Designing a minibinder against MntR

An arginine projects from a helix in the middle of our site, with a tyrosine one turn before it and a second arginine one turn after. It belongs to MntR, a transcriptional regulator from a Spirochaetota bacterium.

Here is the target: MTQSVEDYLEAVYLLSGESEDVRVTDLSARLSVKKPSVVHALKTLTQKNFVKREHYGTVRLTTEGYAAARKIFRRHTVIKQFLISALGESEENAEKDACALEHILSNEALVKIARFGKRRTNDTR

And here is the 67-residue starting binder: MLSAEEIKELIIEYFENGGEATLFRDENDNLHVVVSRYDENGDFIQEFVPVPNEEALEAVKELIEEQ

Predicted structure:
């Protein structure tokens, strides 16, 4: 199964937060895919104006790419944090479950999940 | 263009509504603070705000690190 364009965009986002320079090799390693697949996905992301290829193989997010990636990543983060803090799941299981759930949950559920931590903070028990 | 103090107030407002703030250097090397949250209807909203000077940058870093 080929990686979705969204998975590649998210990988660029996460790696950009870890390092100033994101390369095809970094994406290949992160996603466990071969470099030709990464190059193909980067062409698609470039056509969408989500990334720009720089000299010597580095990749930068555009403002549009960052906004899109952040929207995708925020859903994941909100769900994962809930699973850990509210349900006590392990990091590993919370990651797997968040990946599956982020495509399913309604916006109403996400808002209520995001706000759940605030209610726990106000509960002194 | 927002002042350092106005940027701080914006970030705090987002934090109080379950949001977050990050720093983003765009493809032209322009630095932004990016604030985001879900609104009351469940829509994801975000704002990109230029960072005008070192005072603003340090204020943003401090707030992000405290989160």
């Amino acid at each position: 199964m080929t990686q979705s364009v969204e998975d590649y965009l998210e990988a660029v986002y996460l790696l950009s937060g870890e390092s100033e320079d994101v390369r095809v090799t970094d994406l290949s390693a992160r996603l466990s895919v071969k470099k030709p697949s990464v190059v193909h996905a980067l062409k698609t992301l470039t056509q969408k104006n989500f990334v720009k290829r720089e000299h010597y193989g580095t990749v930068r997010l555009t403002t549009e790419g960052y906004a899109a990636a952040r929207k995708i990543f925020r859903r994941h983060t909100v769900i994962k944090q809930f699973l850990i803090s509210a349900l006590g799941e392990s990091e590993e299981n919370a990651e797997k479950d968040a990946c599956a759930l982020e495509h399913i949950l309604s916006n109403e559920a996400l808002v209520k999940i995001a706000r759940f931590g605030k209610r726990r903070t106000n509960d002194t028990r | 263009m927002l002042s350092a103090e106005e940027i701080k107030e914006l970030i705090i407002e987002y934090f109080e509504n379950g949001g977050e703030a990050t720093l983003f250097r765009d493809e032209n090397d322009n630095l932004h603070v990016v604030v985001s949250r879900y609104d009351e209807n469940g829509d994801f909203i975000q704002e990109f705000v230029p960072v005008p000077n070192e005072e603003a940058l340090e204020a943003v870093k401090e707030l992000i690190e405290e989160q």

The binder laid three strands across the site, with its acidic residues near the target's R60, R70 and R74 and its aromatic rings against the helices. Every structure and binding effect you will meet came from assessing computer models, with nothing measured. Each mutant was built on the current lead, the best design up to that point, and compared with it.

1. We began with F24→I, in the binder's first strand, where the ring rested against target L61, T62, T63 and Y66. Predicted affinity following this replacement turned out far lower. The complex could no longer be modelled reliably, suggesting that a short, branched side chain could not stand in for the broad ring.

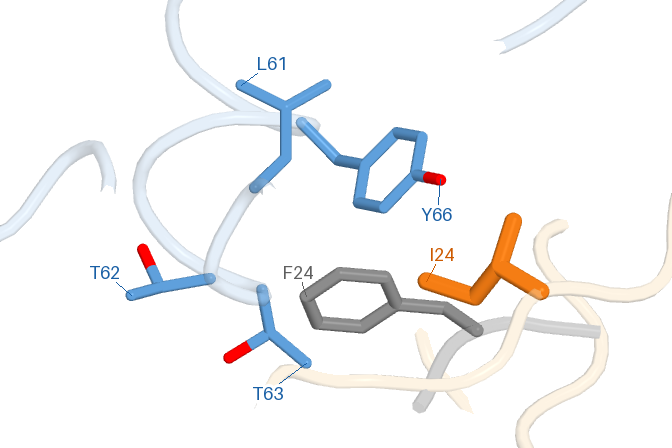
F24→I beside target L61, T62, T63 and Y66, with the old side chain gray, the new one orange and the target's residues blue. In every panel, a dashed line is a polar contact in that particular model; the text goes by what most predictions agree on, which may be fewer bonds.

2. Next came E16→A + F24→M + D39→K. Apart from F24, these binder residues did little: E16 had no consistent contact, and D39 grazed target V111. Modelled binding was weaker. The methionine reached target L61, T63 and Y66 but missed T62, while the other two made only glancing contacts. Losing the ring was a plausible cause, though it was not isolated here.

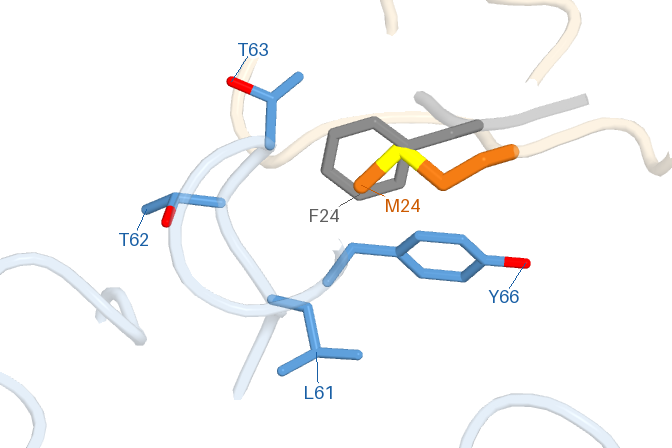
F24→M with target L61, T62, T63 and Y66.

3. G19→L altered a binder loop that just brushed target R74. Following this replacement, predicted binding was reduced. The leucine found no lasting partner, and the loop may have needed the backbone freedom of glycine.

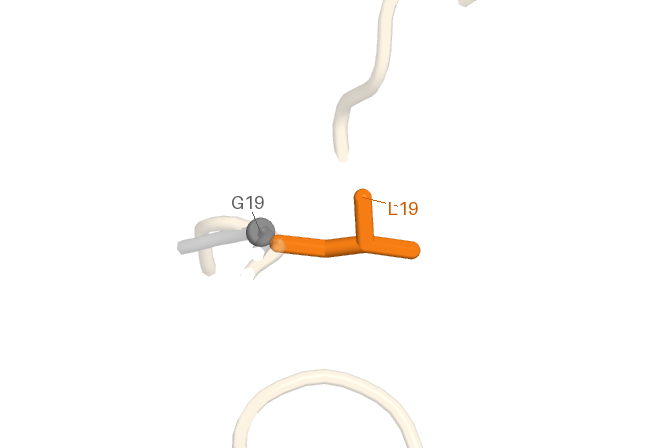
G19→L, with the old binder laid onto the new pose and no target residue near enough to draw.

4. E20→L + L23→F changed the first strand, where E20 formed salt bridges with target R70 and R74 and L23 skimmed target Y66. Computed affinity came out lower. The phenylalanine added nothing, and the leucine hardly met the arginines. Removing a negative charge beside two positive ones probably accounted for the loss.

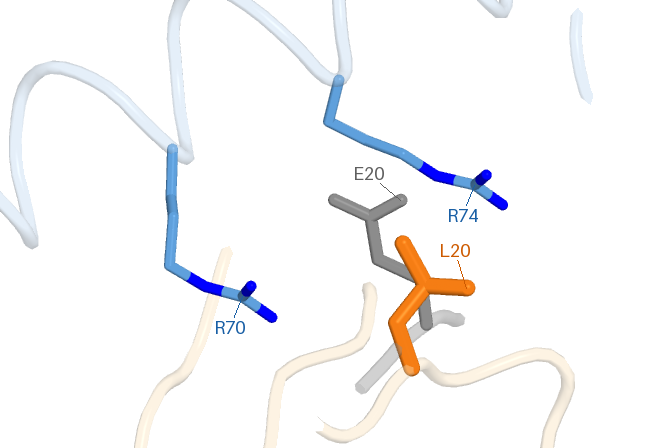
E20→L with target R70 and R74.

5. In E16→F + E40→F + Q46→P, the main contact at stake was Q46's hydrogen bond from the third strand to the backbone of target A67. E16 was free, and E40 grazed target R115. Binding was predicted to be weaker. Neither ring engaged, the proline scarcely reached A67, and neighbouring contacts with target R70 and R74 fell away. Proline, which lacks a backbone NH, may have distorted the strand.

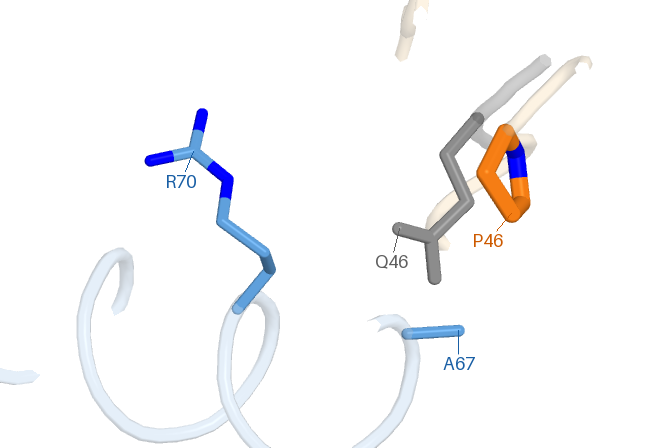
Q46→P with target A67 and R70.

6. D43→S + F48→V stayed in the third strand. D43 had no regular partner, whereas F48 lay against target T63, Y66 and A67. Modelled binding was reduced. The serine remained idle and the valine reached only T63, so it was probably too small to cover that patch.

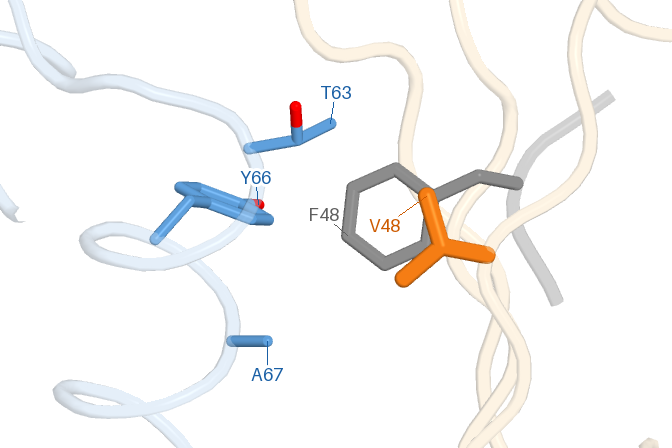
F48→V with target T63, Y66 and A67.

7. F15→W + E66→Q changed one residue in each binder helix, neither in steady contact with the target. Predicted affinity turned out higher, and this mutant became the current lead. The tryptophan now leaned on target K118, while the glutamine stayed clear of the interface. A large ring against a lysine's long side chain could explain the gain, although the replacements were never separated.

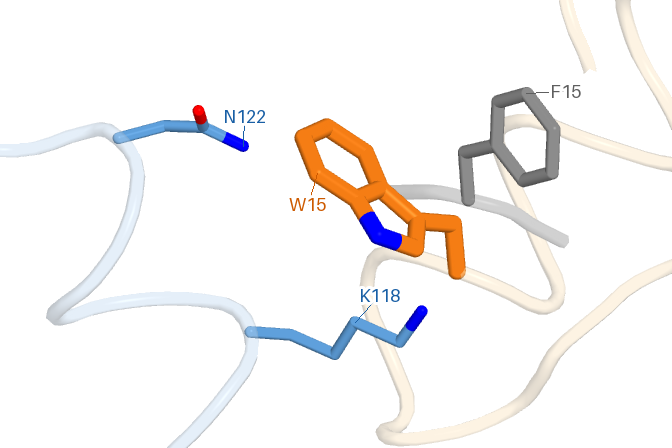
F15→W with target K118 and N122.

8. Then came N28→D + H32→Y + D39→I. Binder N28 and D39 lightly touched target K52 and V111, respectively, and H32 had no settled contact. Computed binding was much weaker. The tyrosine gained a contact with target T63 and the other two remained marginal, so the contacts did not explain the drop.

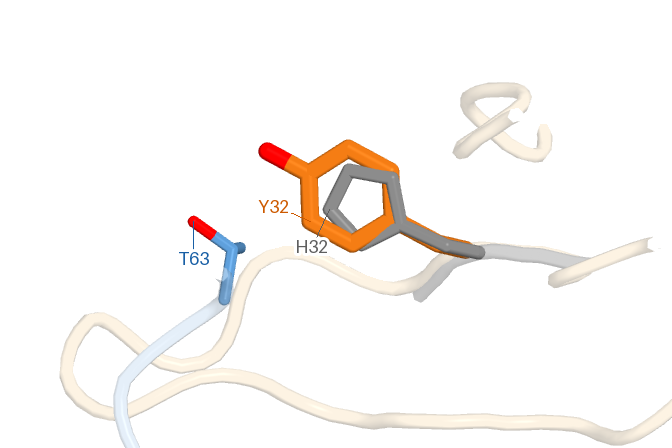
H32→Y with target T63.

9. V34→A + Y38→F trimmed the second strand. V34 sat against target Y66, while Y38 met target R74, L110 and V111 and hydrogen-bonded to the backbone of R75. Following these replacements, predicted binding was reduced. The alanine still touched Y66, but with less surface to offer, and the phenylalanine lost V111 and the hydrogen bond. On this evidence, either could have been responsible.

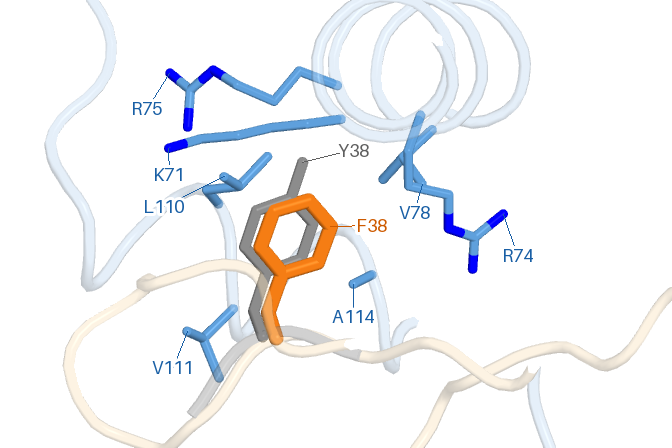
Y38→F amid target R74, R75, L110 and V111.

10. N17→L + Y38→F + Q46→M involved three hydrogen bonds: N17's backbone link to target R115, and the bonds from Y38 and Q46 to the target's backbone. Modelled affinity was essentially unchanged, and the current lead stayed. The leucine kept its backbone link, the phenylalanine reached target V78, and the methionine lay along target A67 and R70. New packing may have balanced the lost bonds and binder E20's looser fit against the arginines.

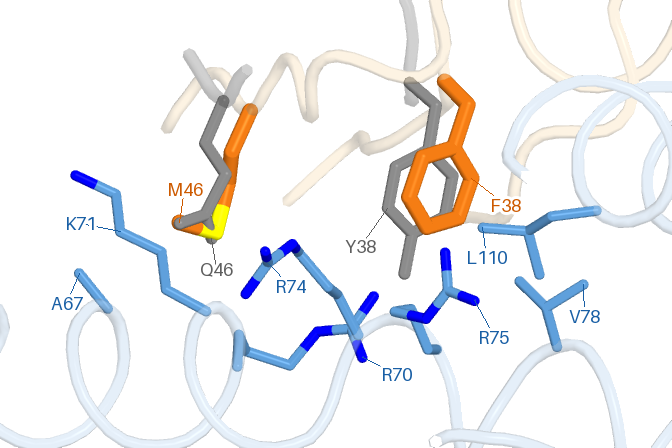
Y38→F and Q46→M with target A67, R70, R74, V78 and L110.

11. Y38→F alone removed just the hydroxyl that bonded to target R75. Predicted binding was about the same, so we did not carry it forward. The ring still nestled against target R74, R75 and L110. The hydroxyl therefore seemed dispensable, which pointed to V34→A as the likelier cost in mutant 9.

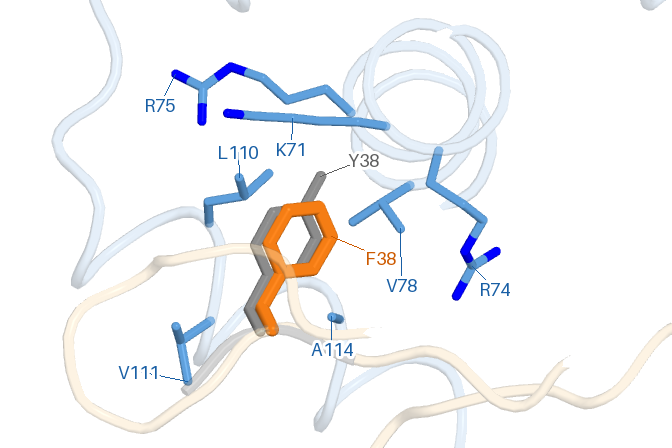
Y38→F on its own, among target R74, R75, V78 and L110.

12. In G18→W + F24→L, the loop glycine had brushed target R74, A114, R115 and K118, and F24 had covered target L61, T62, T63 and Y66. Computed binding was greatly reduced. The tryptophan met R115 and K118, but the leucine let go of L61 and T62. Crowding in the loop may have contributed, though every mutant lacking the F24 ring had now fared worse.

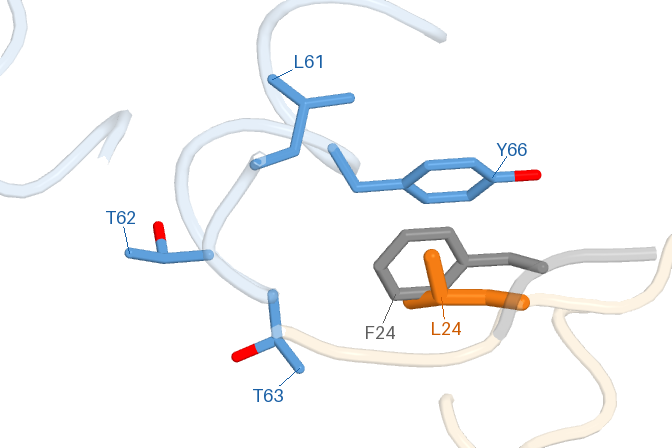
F24→L with target L61, T62, T63 and Y66.

13. W15→L + D26→I + E27→I touched both ends of the interface. W15 leaned on target K118, D26 made a backbone hydrogen bond with target R60, and E27 lay against target K52 and T62. Predicted affinity turned out far lower. No dependable pose emerged, so the cause was uncertain, but two acids had gone from beside a basic patch.

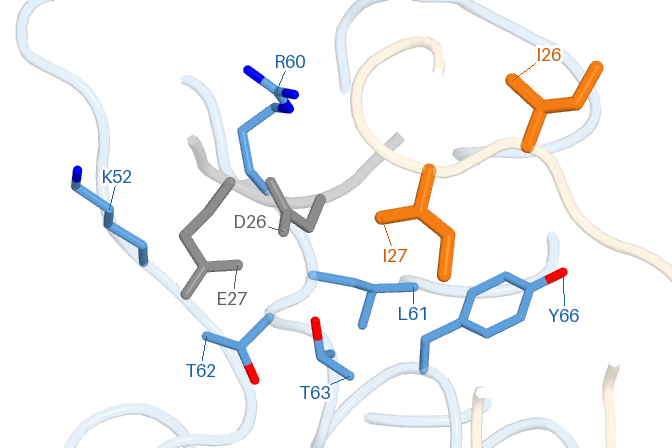
D26→I and E27→I near target K52, R60 and T62, with the mutant laid onto the earlier design's pose.

14. R25→L + E27→I paired that same loop replacement with one at a strand residue that only skimmed target R60. Modelled binding was much weaker. Again the binder could not be placed with confidence. Suspicion fell on the shared E27→I, a greasy side chain in a polar spot, although it was never tested alone.

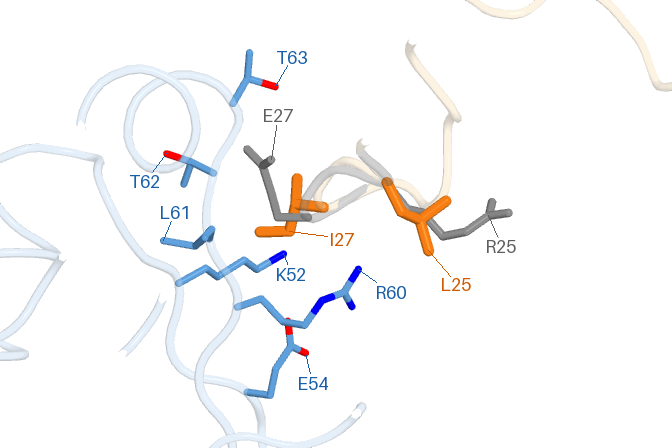
R25→L and E27→I near target K52, R60 and T62, with the mutant laid onto the earlier design's pose.

15. E27→S shortened the residue lying against target K52 and T62 while keeping it polar. Following this replacement, predicted binding was reduced. The serine retained K52, and new hydrogen bonds linked its backbone to target L61 and binder N28 to K52, but T62 was lost. Taken with the isoleucine mutants, this suggested that glutamate's reach or charge mattered.

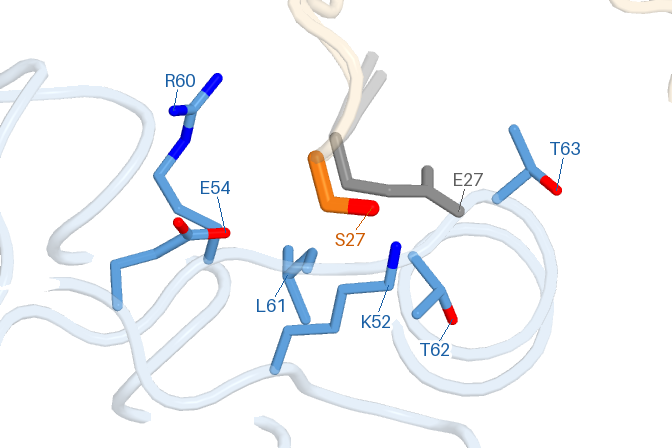
E27→S with target K52, L61 and T62.

16. S36→D changed a second-strand residue that hydrogen-bonded to target R70. Computed affinity came out higher, making this the current lead. The aspartate formed salt bridges with both target R70 and R74. Pairing with two arginines apparently outweighed the contacts that binder E20 and Y38 gave up nearby.

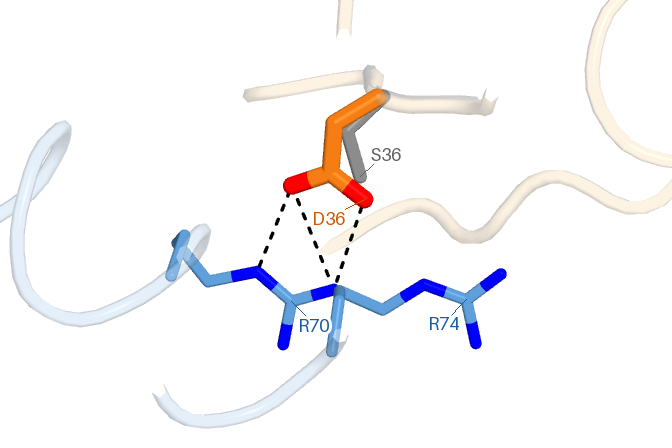
S36→D with target R70 and R74, the old binder laid onto the new pose.

17. N17→L + T22→E + Q46→M followed. In the current lead, N17 had no steady partner, T22 hydrogen-bonded to target Y66, and Q46 bonded to the backbone of target A67. Predicted binding was stronger, and all three were kept. The glutamate formed a salt bridge with target R70 and hydrogen bonds with Y13 and Y66. The leucine engaged target R115, and the methionine spread across target Y66, A67 and R70. Since those two had brought no net gain in mutant 10, the glutamate was the likeliest contributor, though it was not isolated.

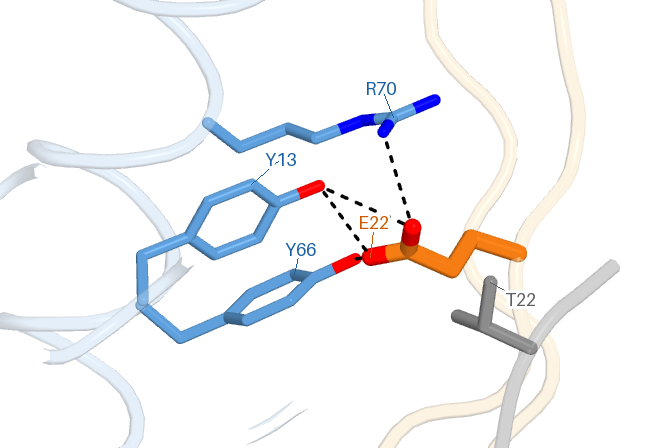
T22→E with target Y13, Y66 and R70.

That mutant was the best overall, carrying F15→W + N17→L + T22→E + S36→D + Q46→M + E66→Q. Its interface was modelled with confidence, and its predicted binding was far stronger than at the start.

Here is its sequence: MLSAEEIKELIIEYWELGGEAELFRDENDNLHVVVDRYDENGDFIMEFVPVPNEEALEAVKELIEQQ

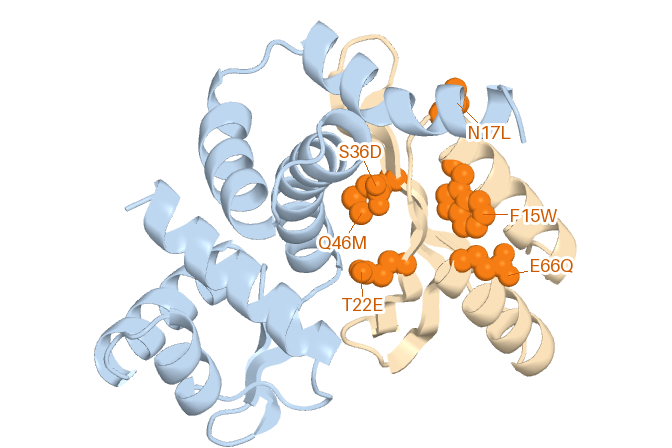
The final complex, with the target pale blue, the binder pale orange and the side chains that differ from the start as orange spheres.

So what did this target want? Above all, the predictions favored acids around its R70 and R74, supplied by binder positions 20, 22 and 36, and a glutamate at binder 27 beside target K52. Over target T63 and Y66, they favored phenylalanines at binder 24 and 48, supported by valine at 34. A ring at binder 38 did about equally well with or without its hydroxyl. Tryptophan at 15, leucine at 17 and methionine at 46 accompanied gains, without individual proof. The predictions argued against shrinking the central rings or trading interface acids for hydrophobic residues and, more tentatively, against bulk at the loop glycines 18 and 19 or proline in the third strand.